Interviewer: What is the target, and where does the binder meet it?

Designer: It is a helix-turn-helix domain protein from Alphaproteobacteria, and the site spans helices, strands and loops. All the structures and binding changes here are computed predictions, not experimental observations.

Interviewer: The target sequence is: MSKRYLPTHLAADYCSSTKSTFEKYRLTGEGAPYIKLGRRVVYDVADLDAWLHSRRRNSTSEAA

The starting binder, an antibody Fv, is: VH: QVQLVQSGAEVKKPGSSVKVSCKASGYNFSAFDYHWVRQAPGQGLEWIGYIRPKDGYTEYNQNFKDKATITADESTNTAYMELSSLRSEDTAFYFCARSRDIIDYWGQGTTVTVSS VL: DIQLTQSPSSLSASVGDRVTMSCKSSQSVLFELVEEPDLAWYQQKPGKAPKLLIYWADALESGVPSRFSGSGSGTDFTLTISSLQPEDIATYYCHQDLSPSTFGGGTKLEIK

This is the structural model for those sequences.
Amino acid sequence: MSKRYLPTHLAADYCSSTKSTFEKYRLTGEGAPYIKLGRRVVYDVADLDAWLHSRRRNSTSEAA
Amino acid sequence: QVQLVQSGAEVKKPGSSVKVSCKASGYNFSAFDYHWVRQAPGQGLEWIGYIRPKDGYTEYNQNFKDKATITADESTNTAYMELSSLRSEDTAFYFCARSRDIIDYWGQGTTVTVSS
Amino acid sequence: DIQLTQSPSSLSASVGDRVTMSCKSSQSVLFELVEEPDLAWYQQKPGKAPKLLIYWADALESGVPSRFSGSGSGTDFTLTISSLQPEDIATYYCHQDLSPSTFGGGTKLEIK
């Protein structure tokens, strides 16, 4: 991985997700933190990694 | 479900002004920025400017900074563009469009005709 | 300001043809923070609003047929239709959104 910051569609790909899902996450607050620079939204790869780590579960019956 | 609905066609005399509205529905209006784009008859697309409704920040094409005023009203989910000192060359089709990163949805357009 | 020059200005091709069109910028459209070109392609059919096809030079918008693709880097970009269909009659515009935003002059596509 050579980039530190990703636009939304690449951030979603990094997390095995879609642009539309990440856009929905920004509205709901469910996703990784993002950086807003004027009209631009970018994701820090470190924040994507931390967010993915926070989603670890030990059982399928674990409360969502 | 996403909708951007623009106000109807306008016929104006030279020297007057016009205010075109762009009403959003089906999504969070303030999560997006709003662009205005001109298309003269038989011509290409020309960017006019944009507004960020959340804080009122605007940016204009230099050619339009004395012609266009872009505003937004979060309470009515509506963006506006006012054109002043109209001339015949302002006759065009005017679009609003939303963006977050990329312009991804356009209003249906509003015809403004300037004739004496 | 970044000027976008599209070529050809008009293009005529047959159904099933591979069609390419060019967009050349006067300077880099790279958004440096993410190291990706901020270039989009729009399709506009007569009397209609433009529709997004391609963003960040090569990303396909959801719902757009896979026969459309974008490529390029630096200042030279290409939109490709791998197999032209009758419904692809339109004018195609490239767009960059580094400040200030600009559009290319368009390529009008007709089918023989």
């Amino acid at each position: 991985m050579s980039k530190r910051y990703l636009p939304t569609h690449l951030a979603a790909d990094y997390c095995s997700s879609t642009k539309s899902t990440f856009e929905k996450y920004r509205l709901t607050g469910e996703g990784a933190p993002y950086i807003k620079l004027g009209r631009r939204v970018v994701y820090d790869v470190a924040d994507l990694d931390a967010w993915l780590h926070s989603r670890r579960r030990n059982s399928t019956s674990e409360a969502a | 479900q996403v909708q951007l609905v623009q106000s109807g066609a306008e016929v104006k005399k030279p020297g007057s002004s016009v205010k075109v509205s762009c009403k959003a529905s089906g999504y969070n209006f303030s999560a997006f920025d709003y662009h205005w784009v001109r298309q003269a008859p038989g011509q290409g697309l020309e960017w006019i400017g944009y507004i960020r409704p959340k804080d009122g920040y605007t940016e204009y094409n230099q050619n339009f900074k004395d012609k266009a005023t872009i505003t937004a009203d979060e309470s009515t989910n509506t963006a506006y563009m006012e054109l002043s000192s109209l001339r015949s060359e302002d006759t065009a089709f005017y679009f609003c469009a939303r963006s977050r990163d990329i312009i991804d949805y356009w209003g249906q357009g509003t015809t403004v005709t300037v004739s004496s | 300001d970044i000027q976008l020059t599209q070529s050809p200005s008009s293009l005529s091709a047959s159904v099933g043809d591979r069609v390419t069109m060019s967009c050349k910028s006067s300077q880099s459209v790279l958004f440096e923070l993410v190291e990706e070109p901020d270039l989009a392609w729009y399709q506009q059919k007569p009397g209609k609003a433009p529709k997004l096809l391609i963003y960040w030079a090569d990303a396909l918008e959801s719902g757009v047929p896979s026969r459309f693709s974008g490529s390029g880097s630096g200042t030279d970009f290409t939109l490709t239709i791998s197999s032209l269909q009758p419904e692809d009659i339109a004018t195609y515009y490239c767009h960059q959104d580094l400040s200030p935003s600009t559009f290319g002059g368009g390529t009008k596509l007709e089918i023989k």

Binder residues are marked HC or LC, for heavy or light chain, and numbered sequentially along each chain; unmarked residues are the target's. Good or bad for binding: HC Y50G with LC A59V?

Designer: Bad, the prediction says. HC Tyr50 in CDR-H2 starts out lying against Arg39 and hydrogen-bonding to it, while LC Ala59 in CDR-L2 rests on His9. The variant cannot be placed reliably. Glycine may remove support, or valine may crowd His9. The starting design remains the current lead.

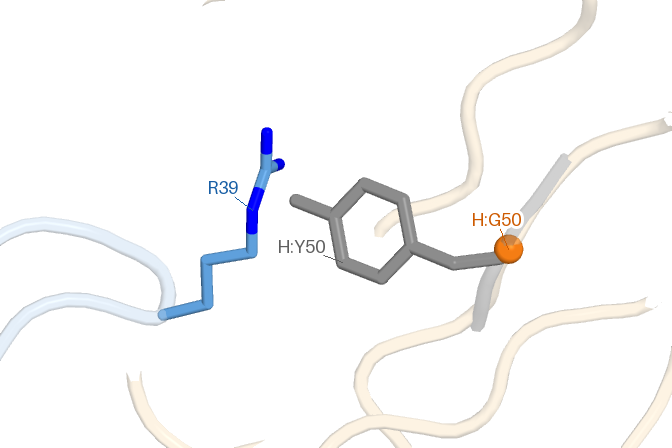
HC Y50G is overlaid on the earlier pose near target Arg39, with the old side chain gray, the new orange and the target's residues blue. Here and below, any dashes link polar atoms that lie close in one sampled model; only those that persist from model to model count as bonds in the text.

Interviewer: Will the target be bound less tightly after HC A31G/F32Y?

Designer: No, about equally tightly in the model. Neither CDR-H1 position makes a steady target contact before or after, which probably explains the indifference. Neither edit is kept.

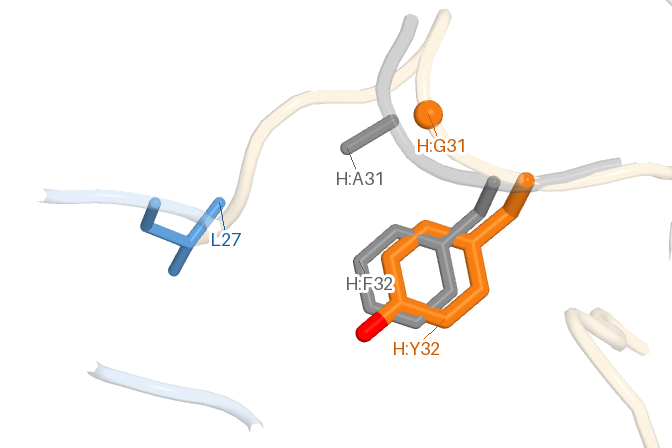
HC A31G/F32Y is shown with target Leu27.

Interviewer: What's the binding outcome of HC R100D with LC L33P?

Designer: A large predicted improvement. In CDR-H3, HC Arg100 holds a positive charge beside the helical Arg26. Aspartate turns that likely repulsion into a salt bridge and adds a backbone hydrogen bond with Lys36, though it sits near the acidic Glu23. In CDR-L1, LC Pro33 rests on Leu37, whereas the leucine meets Tyr5 and Val42.

HC Asp101 also gains a salt bridge to Arg40, while some other contacts with Arg39 and Arg40 disappear. The charge reversal is an attractive explanation, but the proline may contribute too. Both edits enter the current lead.

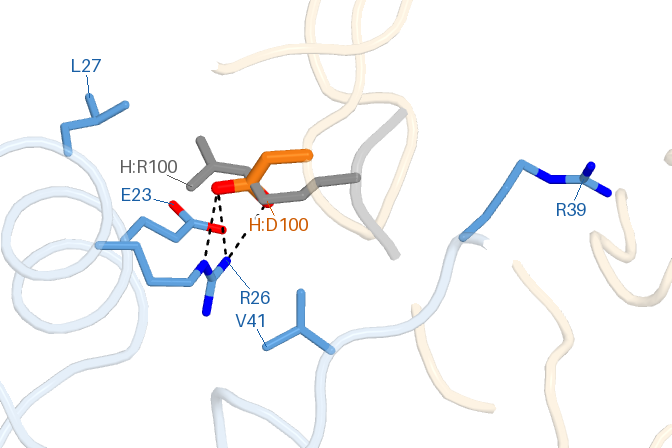
HC R100D is shown among target Glu23, Arg26, Leu27, Arg39 and Val41.

Interviewer: With HC P53A and LC S99G, would the binder hold the target more firmly?

Designer: Yes, more firmly, as modelled. LC Ser99 in CDR-L3 only grazes Arg39, whereas glycine makes a backbone hydrogen bond with it, perhaps because the loop can bend more freely. HC position 53 in CDR-H2 has no stable contact either way, though an indirect effect is possible. Both edits carry forward.

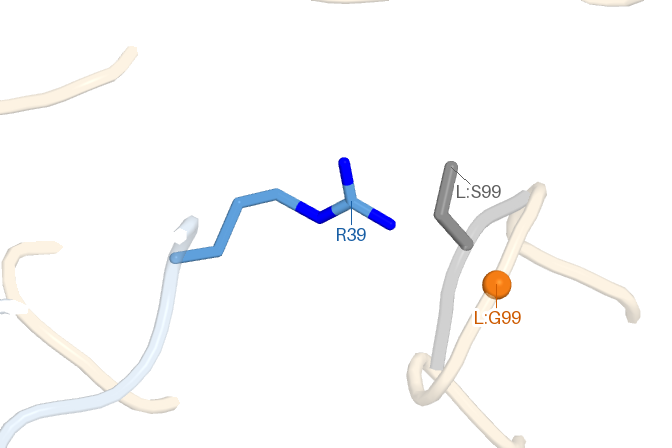
LC S99G is shown beside target Arg39.

Interviewer: Is the effect of LC V34L/D97Y on affinity positive, negative or null?

Designer: Strongly negative in the prediction. LC Val34 in CDR-L1 nestles against Tyr5, Leu6, Pro7 and Val42, and LC Asp97 in CDR-L3 forms salt bridges with Arg39 and Arg40. No dependable pose emerges afterwards. Leucine may overfill the valine's space, and tyrosine cannot supply the lost charge. The current lead stands.

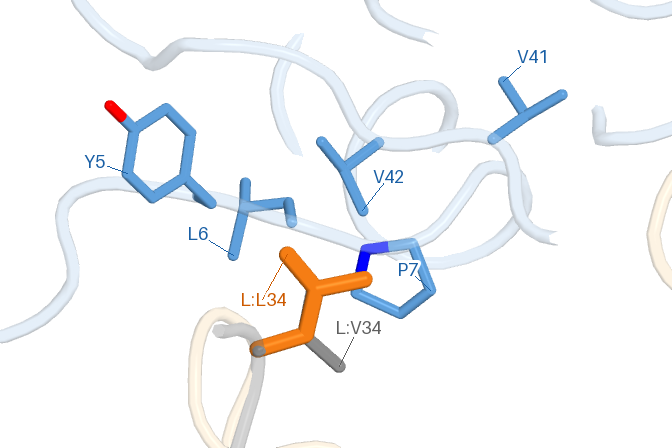
LC V34L is overlaid on the earlier pose with target Tyr5, Leu6, Pro7, Val41 and Val42.

Interviewer: Good or bad for binding: LC V34I/D97P?

Designer: Very bad, by the computation, and again the pose is uncertain. Isoleucine adds bulk at the same hydrophobic patch. Proline removes the acid and constrains a backbone that hydrogen-bonds with Arg39. Either could be responsible, and both are dropped.

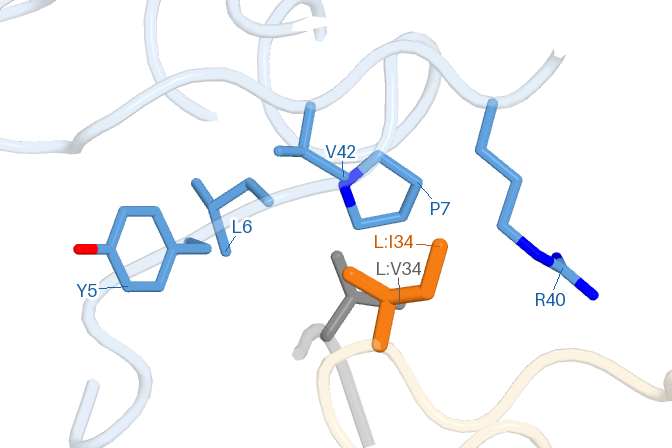
LC V34I is shown with target Tyr5, Leu6, Pro7, Arg40 and Val42.

Interviewer: Will the target be bound less tightly after HC D100E with LC D38K?

Designer: Yes, far less tightly, the model predicts. In the current lead, which stays, HC Asp100 pairs with Arg26 and LC Asp38 in CDR-L1 pairs with Arg40. Pointing a lysine at Arg40 seems more disruptive than lengthening an acid, but with paired edits and no trustworthy pose, that is only an inference.

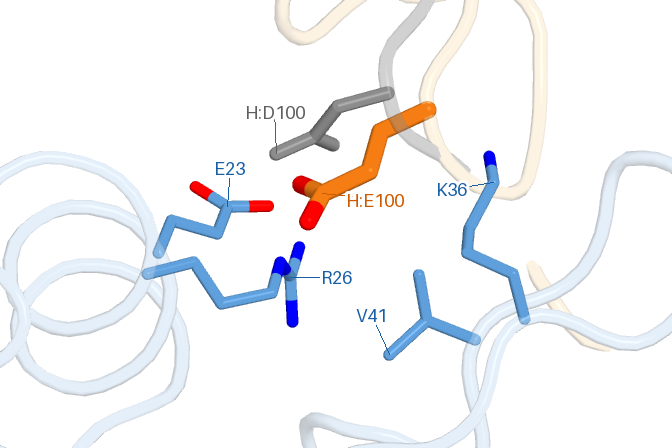
HC D100E is overlaid on the earlier pose with target Glu23, Arg26, Lys36 and Val41.

Interviewer: What's the binding outcome of LC E61M/D97E?

Designer: No meaningful shift is predicted. LC Glu97 preserves the aspartate's salt bridges to Arg39 and Arg40, suggesting that charge matters more than length here. In CDR-L2, methionine gives up the bridge from LC Glu61 to Lys19, so that pairing may be dispensable. The current lead is unchanged.

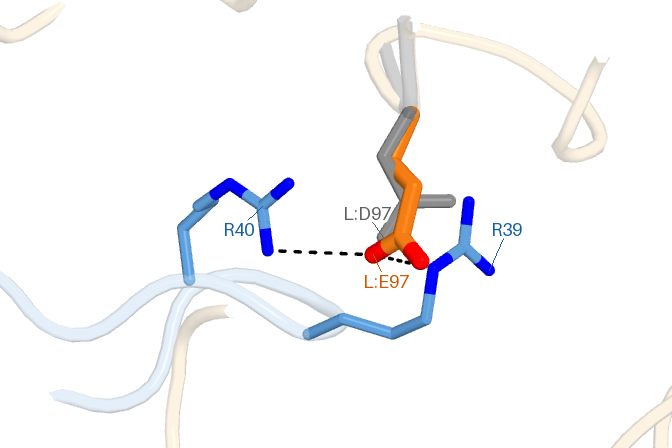
LC D97E is shown with target Arg39 and Arg40.

Interviewer: With HC D100L and LC P33L, would the binder hold on more firmly?

Designer: No, less firmly in the model. HC Leu100 lies against Arg26, Lys36 and Val41 and keeps the backbone hydrogen bond, but loses the salt bridge. LC Leu33 returns from Leu37 to Tyr5 and Val42, and HC Asp101 loses its bridge to Arg40. The new packing apparently fails to repay those losses, and neither edit stays.

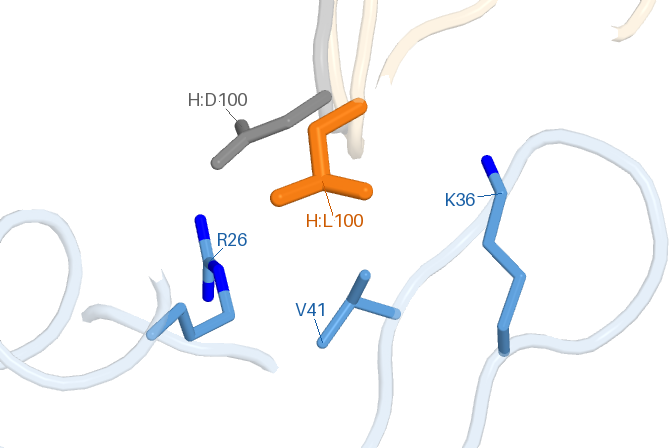
HC D100L is shown with target Arg26, Lys36 and Val41.

Interviewer: Is the effect of LC E35W/Y55Q on affinity positive, negative or null?

Designer: Essentially null, as computed. LC position 35 in CDR-L1 only brushes Lys3 with either side chain. The framework residue LC Tyr55 leans on His9 and Lys19, while glutamine scarcely reaches Lys19 and Arg40. The ring seems replaceable, but the edits are not retained.

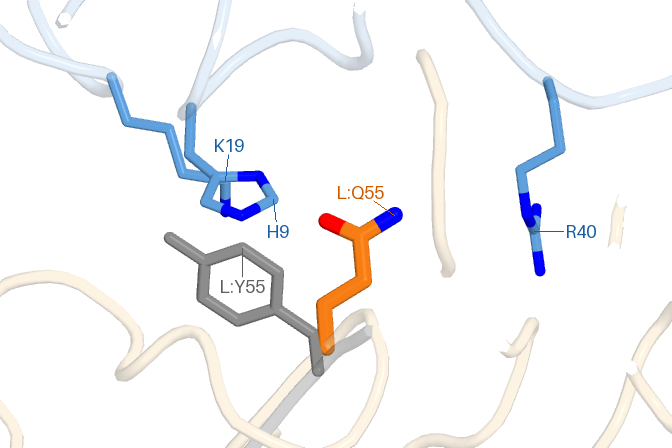
LC Y55Q is shown with target His9, Lys19 and Arg40.

Interviewer: Good or bad for binding: HC Y50E with LC Y55R?

Designer: Predicted to be very bad. HC Glu50 gains a salt bridge to Arg39, but LC Arg55 replaces the tyrosine's packing with a positive charge near Lys19, and HC Asp101 loses its links to Thr8 and the charge of Arg40. Those costs plausibly outweigh the new bridge, so the pair is discarded.

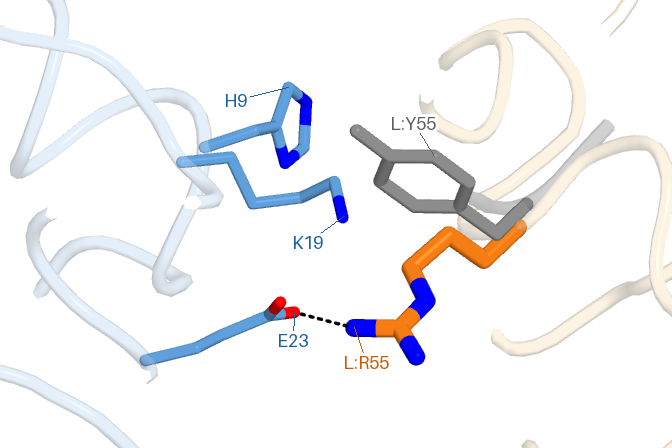
LC Y55R is shown with target His9, Lys19 and Glu23.

Interviewer: Will the target be bound less tightly after LC F31L/G99S?

Designer: Yes, weaker binding is expected. LC Phe31 in CDR-L1 covers Leu37 and Arg40, while the smaller leucine keeps only Arg40. Restoring LC Ser99 removes the backbone hydrogen bond with Arg39. That fits the earlier step that introduced glycine, although neither step isolates it. The current lead holds.

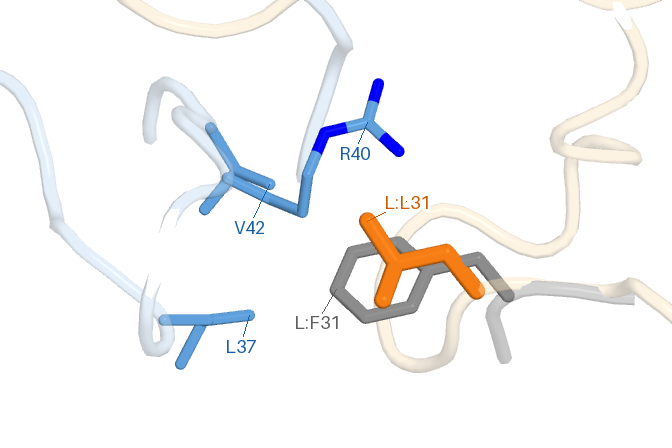
LC F31L is shown with target Leu37, Arg40 and Val42.

Interviewer: What's the binding outcome of LC W56H/P100D?

Designer: A large computed reduction. LC Trp56 in CDR-L2 spreads across Pro7, His9 and Arg40, a surface histidine probably cannot cover. LC Pro100 hardly meets Arg39 but may shape CDR-L3. The variant has no reliable pose to support either explanation, and it is set aside.

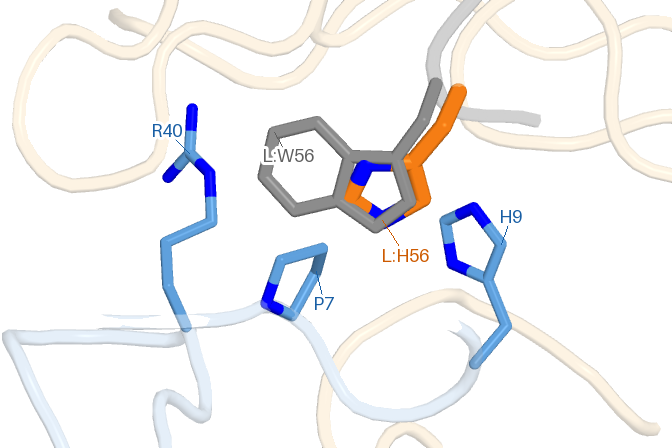
LC W56H is shown with target Pro7, His9 and Arg40.

Interviewer: With HC D100Q/I102L, would the binder hold on more firmly?

Designer: No, about as firmly as before, by prediction. HC Gln100 trades the salt bridge for a hydrogen bond and packing with Arg26, keeps the backbone bond with Lys36, and avoids a like charge near Glu23. A neutral polar residue may therefore suffice. HC Leu102 makes less contact with Arg40 than the isoleucine does. Neither edit is adopted.

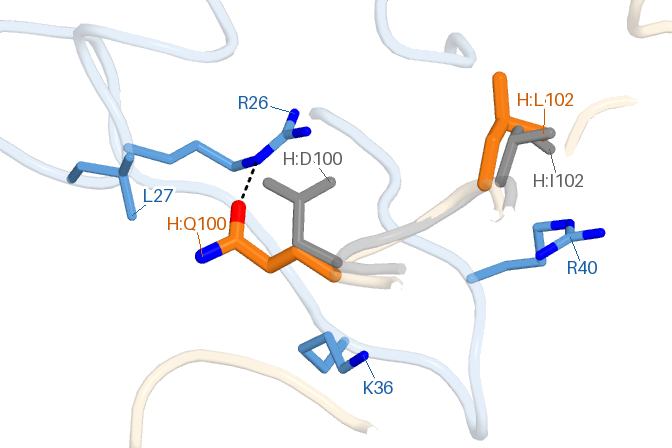
HC D100Q/I102L is shown with target Arg26, Leu27, Lys36 and Arg40.

Interviewer: Is the effect of HC D101S with LC E36S on affinity positive, negative or null?

Designer: Strongly negative in the model. HC Ser101 retains hydrogen bonds with Arg40 and the Val41 backbone, but loses the aspartate's salt bridge to Arg40 and its bond to Thr8. In CDR-L1, the bridge from LC Glu36 to Lys3 goes too. New backbone bonds form, yet seem a poor substitute for the acids. The current lead keeps both.

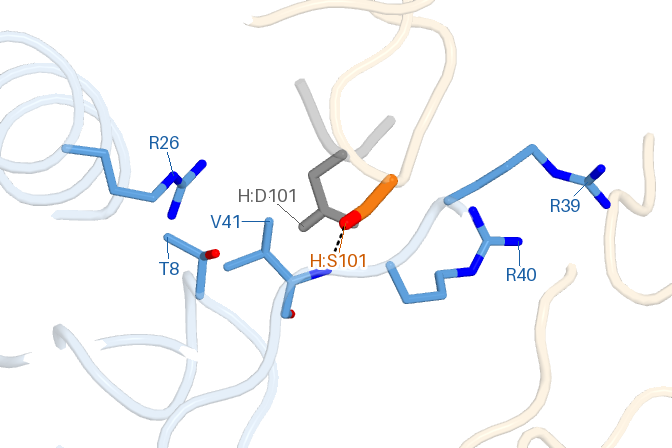
HC D101S is shown with target Thr8, Arg26, Arg39, Arg40 and Val41.

Interviewer: Good or bad for binding: LC F31D/D97W?

Designer: Very bad, as modelled. Aspartate removes the ring that covers Leu37 and Arg40, and tryptophan puts uncharged bulk where an acid pairs with Arg39 and Arg40. Either could do damage, but the variant's placement is too uncertain to tell. It goes no further.

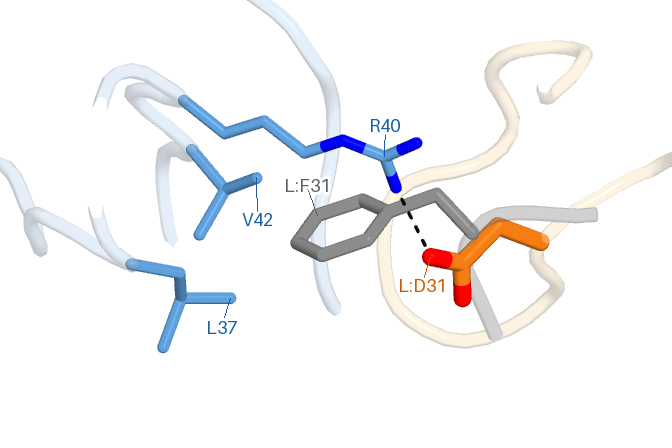
LC F31D is shown with target Leu37, Arg40 and Val42.

Interviewer: Will the target be bound less tightly after HC E59K with LC E36Y?

Designer: Yes, less tightly, the prediction says. HC Glu59 in CDR-H2 forms a salt bridge with Arg39, whereas lysine finds no lasting contact. LC Tyr36 rests on Lys3 and Leu10 but cannot pair charges. HC His35 picks up Arg39 as LC Asp97 loses some contact with it. Losing the acids is the likely cost, and the edits are dropped.

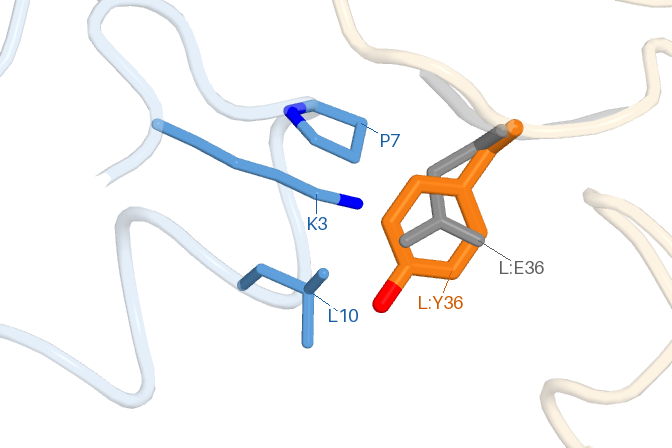
LC E36Y is shown with target Lys3, Pro7 and Leu10.

Interviewer: Which design is best overall?

Designer: The one carrying HC P53A/R100D and LC L33P/S99G. It is predicted to bind far better than the start, with moderate confidence in its interface.

Its sequence is: VH: QVQLVQSGAEVKKPGSSVKVSCKASGYNFSAFDYHWVRQAPGQGLEWIGYIRAKDGYTEYNQNFKDKATITADESTNTAYMELSSLRSEDTAFYFCARSDDIIDYWGQGTTVTVSS VL: DIQLTQSPSSLSASVGDRVTMSCKSSQSVLFEPVEEPDLAWYQQKPGKAPKLLIYWADALESGVPSRFSGSGSGTDFTLTISSLQPEDIATYYCHQDLGPSTFGGGTKLEIK

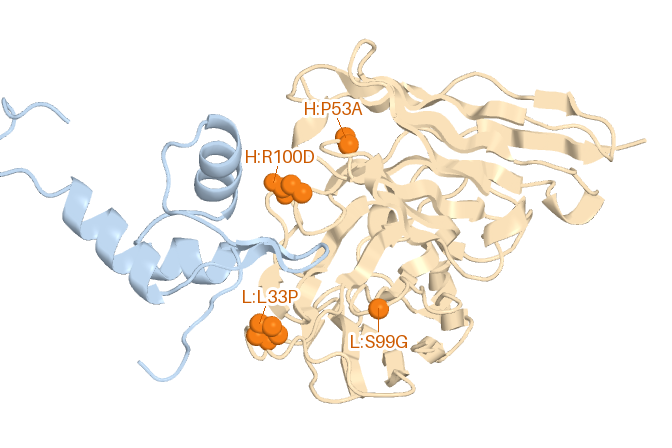
The final complex shows the target in pale blue and the binder in pale orange, with side chains changed from the start as orange spheres.

Interviewer: What does this target want from a binder?

Designer: The predictions favor acids facing its basic residues: HC Asp101 and LC Asp38 at Arg40, HC Glu59 at Arg39, aspartate or glutamate at LC position 97 for both arginines, and LC Glu36 at Lys3. Opposite Arg26, HC position 100 fares best with aspartate or glutamine.

Around those charges, they favor compact LC Val34 on the patch formed by Tyr5, Leu6, Pro7 and Val42, broad aromatic LC Trp56 over Pro7 and His9, LC Phe31 and LC Pro33 against Leu37, and flexible LC Gly99 beside Arg39. LC positions 35 and 61 look more tolerant.

Because the edits come in pairs, each preference is an inference. Together, the predictions argue against positive charges facing Arg26, Arg39, Arg40 or Lys19, against enlarging LC Val34 or shrinking LC Phe31 and LC Trp56, and against giving up the acids that meet Lys3, Arg39 and Arg40.